# Nanobody edits at a helical face of a MazG-like protein

## The target surface

The nanobody covered a mostly helical patch near the N-terminus of a bacterial NTP pyrophosphohydrolase MazG-like domain-containing protein. All structures were modelled, and computation rather than measurement decided whether an edit strengthened, weakened or maintained binding.

Target sequence: MKLTFDWAQRKVDQRVLQHPHGYFPDKKIFEKMIEEEKEIEEALLDYEKTPTKENLKAFKTEIGDELFALVCLANKNNISLEECFNLMMEKNQGRAKNDYKKEEK

Starting nanobody: QVQLVESGGGLVQPGGSLRLSCAASRSISGIYLVGWYRQAPGKERESVASHFRDGVIEYADSVKGRFTISRDNAKNTVYLQMNSLKPEDTAVYYCTTFEKTANLASWGQGTQVTVSS

The predicted pose of the binder on its target:
């Protein structure tokens, strides 16, 4: 089975339905994401200092928590993550093209 | 809201089969997710099977190959065929609909399934 953005978004929808309150408001989701980014940094530093299996698992877990929050935000707002990724790739392609043009001038 | 009424639960021996039905009070055509969840005593409610509007069907790993979800839009009814039942399948089974854009879930009252020798 191949994992896709659509698959991940469906899994999070199913997971959120396990709880009667559904998705958090956007502001709450943003607060969780900000908190998780600090926890990701702390877990990475812990692993770099002490590279144990436990610390690597903690780092992966924090990345997963951030990913979950991002998927919740997209799902709640009816946003396709595949589309978001494609838009980002198109923007980065255009940015590199524009940077090359600046150098020629 | 959609009113949902489950039926077909009961006591069954390991290896047995049951078919759950869920009657909806209005059309389930076009609803984003129609599915079955279950909750055993002292445990978190968990997804069992989901039938998405686009035709995608997803099962919990623990039931894959044994359970089959289906829907009959003409009858506004969702089914769960449960084969090769195990004691760990014992739970209250809930039918649900989820209207994604409204962030609105509807739930049935549940039907008890007990798998015991």
């Amino acid at each position: 089975m191949k994992l896709t953005f659509d698959w991940a978004q469906r899994k999070v929808d199913q997971r959120v339905l396990q709880h009667p309150h559904g998705y958090f408001p956007d502001k709450k989701i943003f607060e969780k994401m900000i908190e998780e980014e600090k926890e990701i940094e702390e877990a990475l530093l812990d692993y770099e200092k002490t590279p144990t299996k436990e610390n690597l698992k903690a780092f992966k877990t924090e990345i997963g928590d951030e990913l979950f929050a991002l998927v919740c935000l997209a799902n709640k707002n009816n946003i396709s993550l595949e589309e978001c990724f494609n838009l980002m790739m198109e923007k980065n392609q255009g940015r590199a093209k524009n940077d090359y043009k600046k150098e020629e001038k | 809201q959609v009113q949902l009424v489950e039926s077909g639960g009961g006591l069954v021996q390991p290896g047995g089969s049951l078919r759950l039905s869920c009657a909806a009070s209005r059309s389930i055509s076009g609803i984003y997710l129609v599915g079955w969840y279950r909750q055993a005593p002292g445990k978190e409610r968990e997804s069992v099977a989901s039938h998405f509007r686009d035709g995608v069907i997803e099962y919990a790993d623990s039931v894959k190959g044994r359970f089959t979800i289906s829907r009959d839009n003409a009858k506004n009814t969702v089914y769960l065929q449960m084969n090769s039942l195990k004691p760990e399948d014992t739970a209250v089974y809930y039918c649900t609909t989820f209207e994604k854009t409204a962030n609105l879930a509807s739930w049935g009252q549940g039907t008890q399934v007990t798998v015991s020798s």

Numbering is sequential along each chain, not by an antibody scheme. The target helix presented charged Arg10, Lys11 and Asp13, polar Gln14 and Gln18, and hydrophobic Leu17. Each mutant was made from, and compared with, the best design so far, called the parent.

## CDR2 against Arg10 and Gln14

S50T with Y59Q, both in CDR2, was likely a wash for predicted binding. Thr50 preserved serine's hydrogen bond to target Gln14 and added packing, while position 59 made no steady contact with either side chain. The binder's Glu58 gained packing on Gln14 but lost its salt bridge to target Lys11. The parent was retained.

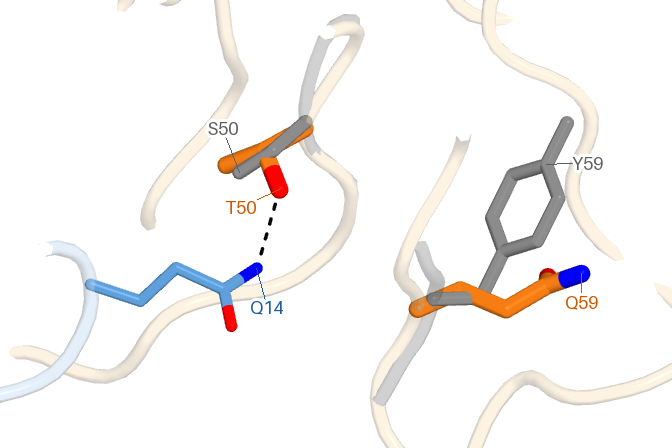
S50T and Y59Q with target Gln14, showing old side chains in gray, new ones in orange and target residues in blue. Only one of the repeated predictions is pictured each time, with dashes for its possible hydrogen bonds; the description keeps to bonds found in a majority of the models.

Versus the parent, the F52Y/N103D mutant was predicted to be a far weaker binder. In CDR2, Phe52 had packed against target Arg10 and Gln14, whereas Asn103 in CDR3 only grazed target Tyr23. The mutant could not be placed reliably, leaving the roles of the new hydroxyl and negative charge unresolved.

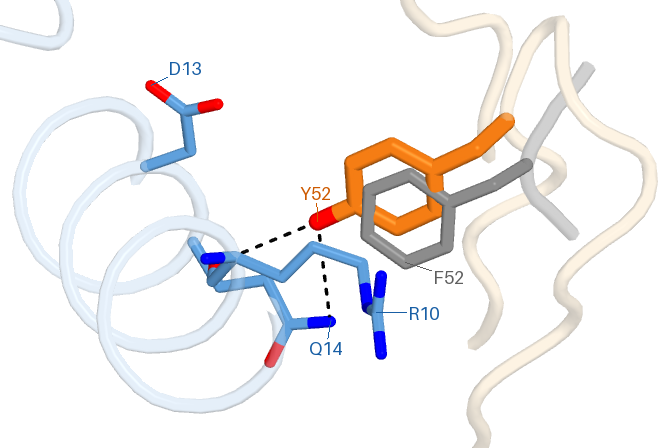
F52Y with target Arg10, Asp13 and Gln14.

F52Y alone was assessed against the parent, and its predicted binding was worse. No dependable model emerged, but the hydroxyl may have been poorly accommodated where the ring met target Arg10 and Gln14. The milder loss suggested that N103D had added to the preceding decline.

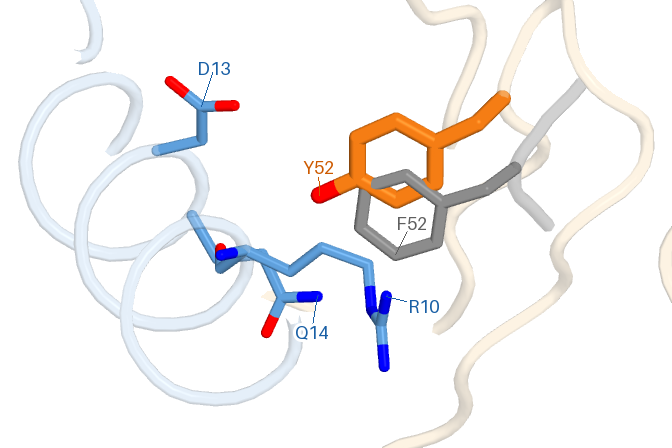
The single edit F52Y with target Arg10, Asp13 and Gln14.

## Around Asp13, Gln14 and Leu17

Y32F with F98L was likely a setback. Tyr32 in CDR1 had packed on and hydrogen-bonded to target Asp13, and Phe98 in CDR3 had rested on target Leu17. The edits removed a hydroxyl donor and shrank a hydrophobic surface. Either could have mattered, and the mutant's placement was uncertain.

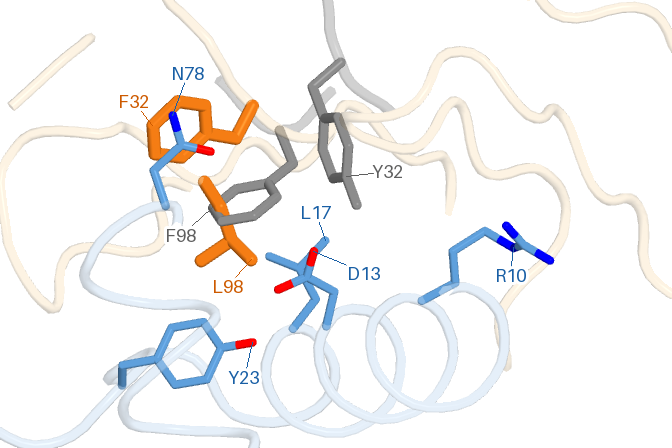
F98L and Y32F with target Arg10, Asp13, Leu17, Tyr23 and Asn78.

Compared with the parent, the L33V/E58D mutant was predicted to be the weaker binder. Leu33 in CDR1 had touched target Leu17, and Glu58 in CDR2 had formed salt bridges with target Arg10 and Lys11. Both side chains became shorter, but without a reliable model neither could be singled out.

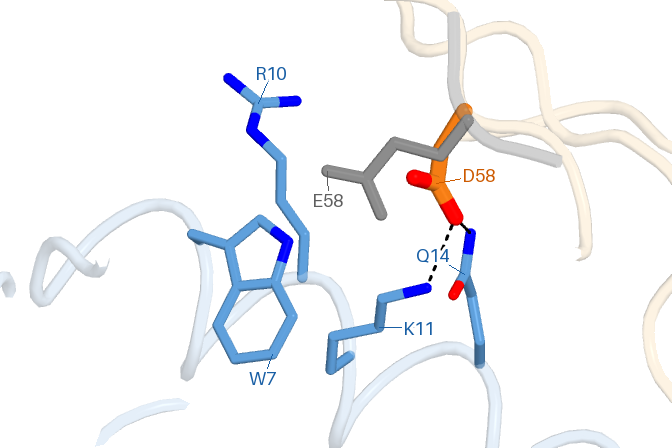
E58D with target Trp7, Arg10, Lys11 and Gln14.

The CDR2 mutant S50Q/V56I was predicted to bind worse than the parent. Ser50 had hydrogen-bonded to target Gln14, and Val56 had lain against target Arg10. Larger side chains may have crowded this face, although no trustworthy structure was available to show it.

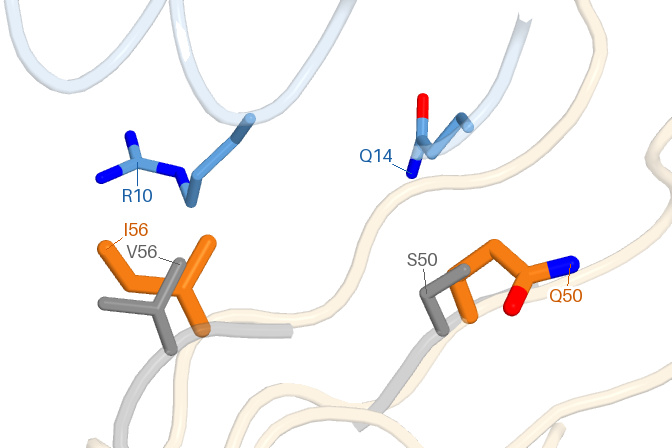
S50Q and V56I with target Arg10 and Gln14.

L33V with F98R was likely a major setback. Both original residues had packed on target Leu17, so trimming one and charging the other plausibly spoiled its hydrophobic cover. The mutant had no well-defined position on the target, and the starting design remained the parent.

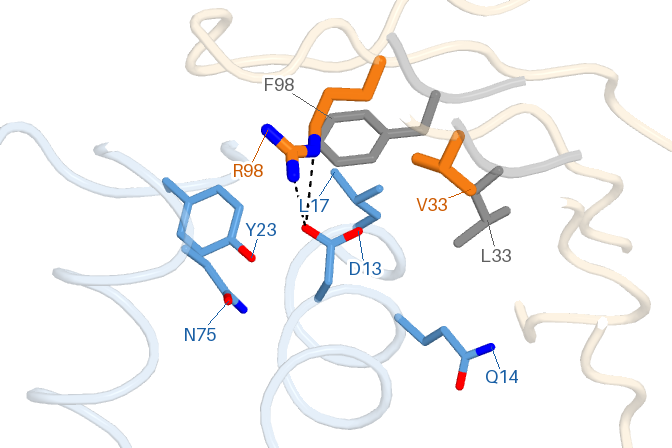
F98R and L33V with target Asp13, Gln14, Leu17, Tyr23 and Asn75.

## CDR2 and CDR3 along the helix

Versus the parent, the F52W/T96L mutant was expected to be the stronger binder. Trp52 maintained the packing on target Arg10 and Gln14, and Leu96 in CDR3 brushed target Leu17, where threonine had made no steady contact. The binder's Asp54 replaced Glu58 as the salt-bridge partner of Arg10, while Leu33 and Val56 lost their packing. The broader ring may have suited arginine's flat side chain, but neither edit was tested alone. Both were carried forward.

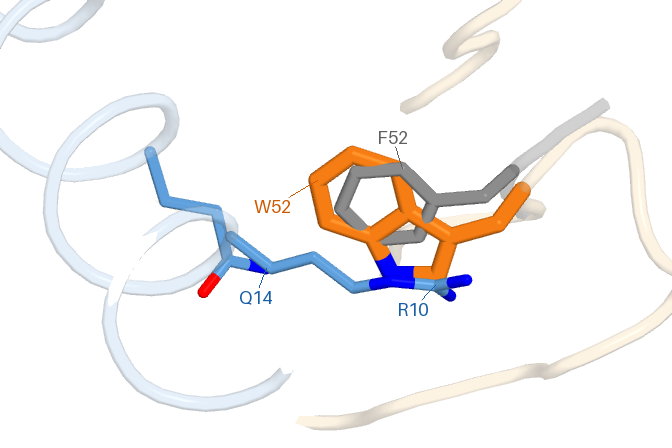
F52W with target Arg10 and Gln14.

A105T, in CDR3, was judged to lower predicted binding. Threonine packed on target Leu17, which alanine had only skimmed, and the binder's Val56 regained Arg10. However, framework Trp107 lost contact with Leu17, and the binder's Asp54 approached the like-charged target Asp6. The added bulk may have displaced a more useful contact.

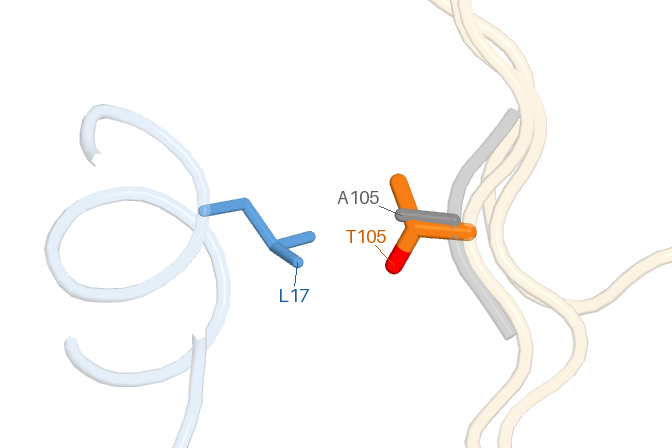
A105T with target Leu17.

W52E with K100S was likely a severe setback. It removed the ring lying on target Arg10 and Gln14 and the CDR3 salt bridge to target Asp13. Glutamate could in principle pair with arginine, but no credible complex was obtained, and the two losses could not be separated.

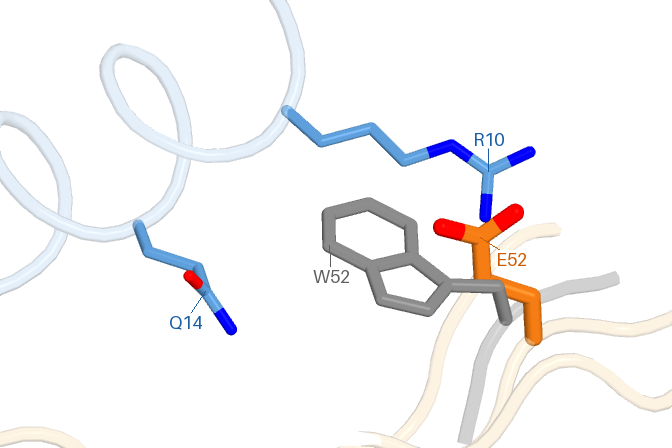
W52E, overlaid on the parent's pose, with target Arg10 and Gln14.

Relative to the parent, the E58D mutant was predicted to be the stronger binder. Asp58 kept the salt bridge to target Lys11 and added packing on target Trp7 and a hydrogen bond to target Gln14. The shorter acid apparently fitted this site better. Its earlier poor showing may have reflected the accompanying L33V, or a parent in which Glu58 still served Arg10. E58D was carried forward.

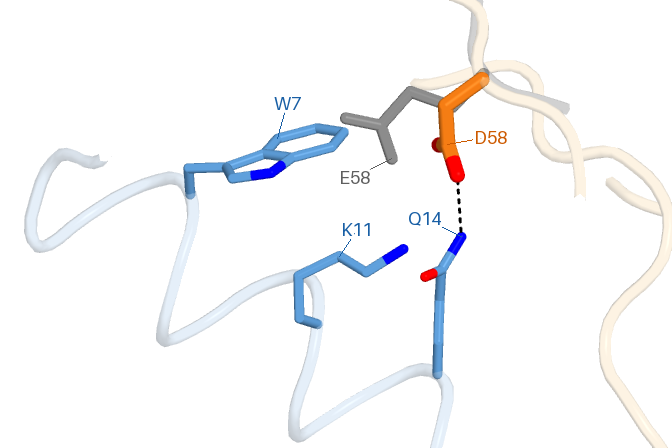
E58D with target Trp7, Lys11 and Gln14.

## The Asn75–Asn78 patch and the adjoining helix

The CDR3 mutant T101E/N103Q was predicted to bind better than the parent. Position 101 kept its backbone hydrogen bond to target Asn78. Whereas Asn103 had merely grazed target Tyr23 and Lys76, Gln103 packed on Lys76 and hydrogen-bonded to Asn78 and the backbone of target Asn75. The binder's Lys100 also bonded to Asn75, and framework Ser47 packed on target Gln14. Glutamine's longer reach offered a plausible explanation, although its effect was not isolated. Both edits entered the parent.

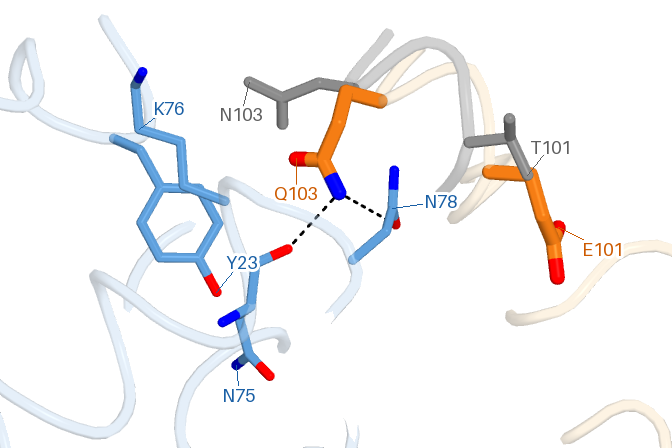
N103Q and T101E with target Tyr23, Asn75, Lys76 and Asn78.

Y32K with K100H was likely a large setback. Lys32 abandoned target Asp13 and hydrogen-bonded to target Asn78. His100 packed on both and hydrogen-bonded to Asp13, but lacked lysine's salt bridge and its bond to target Asn75. The binder's Asp58, Glu101 and Gln103 also lost contacts. New contacts elsewhere apparently did not compensate for the altered pairing at Asp13.

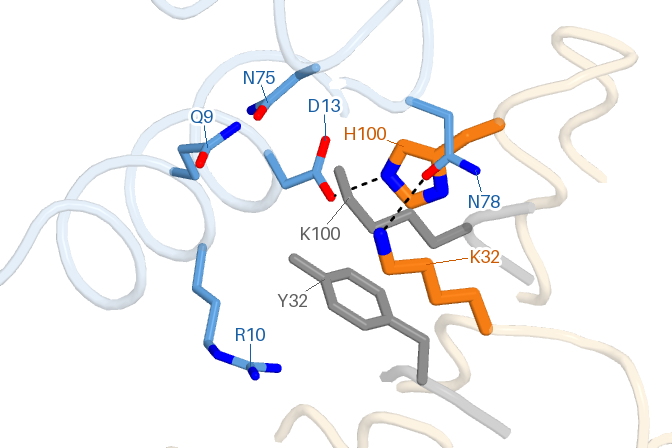
K100H and Y32K with target Gln9, Arg10, Asp13, Asn75 and Asn78.

Against the parent, the D54G/D58S mutant was expected to be the weaker binder. Gly54 lost the salt bridge to target Arg10, while Ser58 gave up target Trp7 and Lys11 and scarcely reached Gln14. CDR3 hydrogen bonds to target Asn75 and Asn78 also lapsed. This suggested that the basic face of the helix favored acidic partners in CDR2.

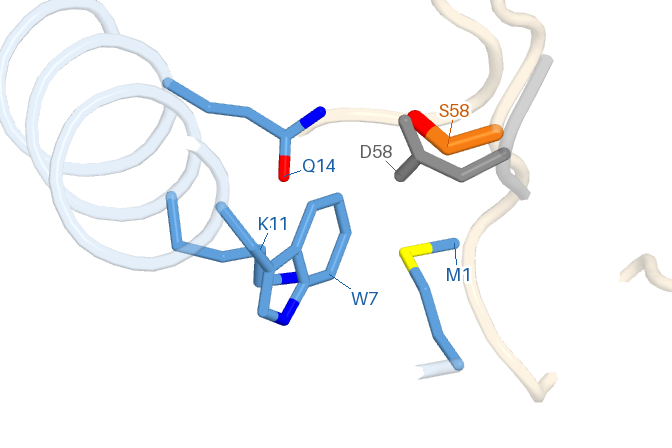
D58S with target Met1, Trp7, Lys11 and Gln14.

Predicted binding of the S50K/E101G mutant was far worse than the parent's. A long cation replaced the small serine bonded to target Gln14, near the helix's basic residues. Glycine may also have loosened the CDR3 backbone that bonded to target Asn78. Both explanations remained tentative, as the complex could not be modelled with confidence.

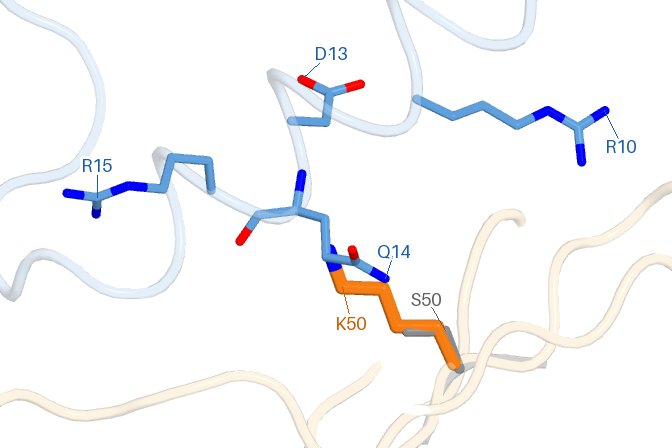
S50K, overlaid on the parent's pose, with target Arg10, Asp13, Gln14 and Arg15.

F98K with Q103W was likely a substantial setback. Lys98 still packed on target Leu17 and gained a salt bridge to target Asp13, but the binder's Tyr32 lost its hold on that aspartate and Ser47 its packing on Gln14. Trp103 stayed against target Lys76 without glutamine's hydrogen bonds to Asn75 and Asn78. The new ion pair apparently did not offset these losses, and the parent was retained.

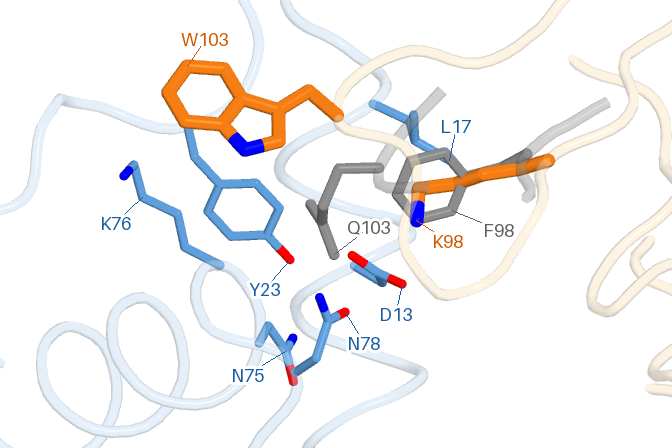
Q103W and F98K with target Asp13, Leu17, Tyr23, Asn75, Lys76 and Asn78.

## The whole interface

The best design carried F52W, E58D, T96L, T101E and N103Q. It was predicted to bind far better than the starting nanobody, with moderate confidence in the modelled interface.

Final nanobody: QVQLVESGGGLVQPGGSLRLSCAASRSISGIYLVGWYRQAPGKERESVASHWRDGVIDYADSVKGRFTISRDNAKNTVYLQMNSLKPEDTAVYYCLTFEKEAQLASWGQGTQVTVSS

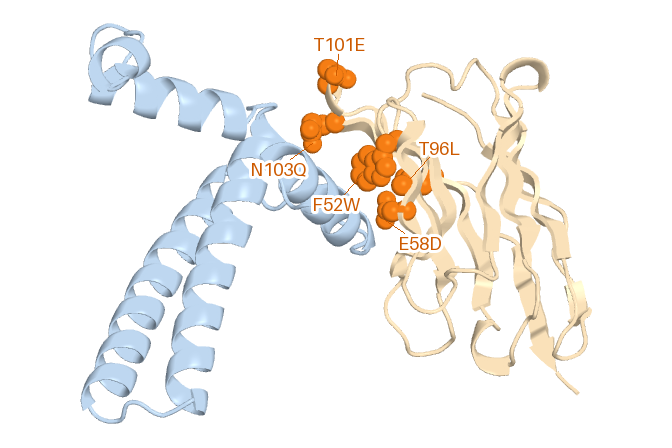
The final complex, with the target in pale blue, the binder in pale orange and side chains that differ from the start as orange spheres.

On the basic face of the helix, the predictions favored binder Trp52 against target Trp7 and Arg10, with aspartates at 54 and 58 pairing with Arg10 and Lys11. They favored a small hydroxyl at binder position 50 for target Gln14, Tyr32 and Lys100 for target Asp13, and aromatic Phe98 and Trp107 over target Leu17. Gln103 and the backbone at 101 engaged the target's Asn75–Asn78 patch. Framework Tyr37, Glu44, Arg45 and Ser47, which were never edited, completed the interface between target Gln14 and Gln18.

The predictions argued against tyrosine at binder position 52 and threonine at 105, each tested alone. Paired edits gave less direct grounds for avoiding long side chains at 50, valine at 33, positive charge at 98, aspartate or tryptophan at 103, and removal of the partners of target Arg10, Lys11 and Asp13.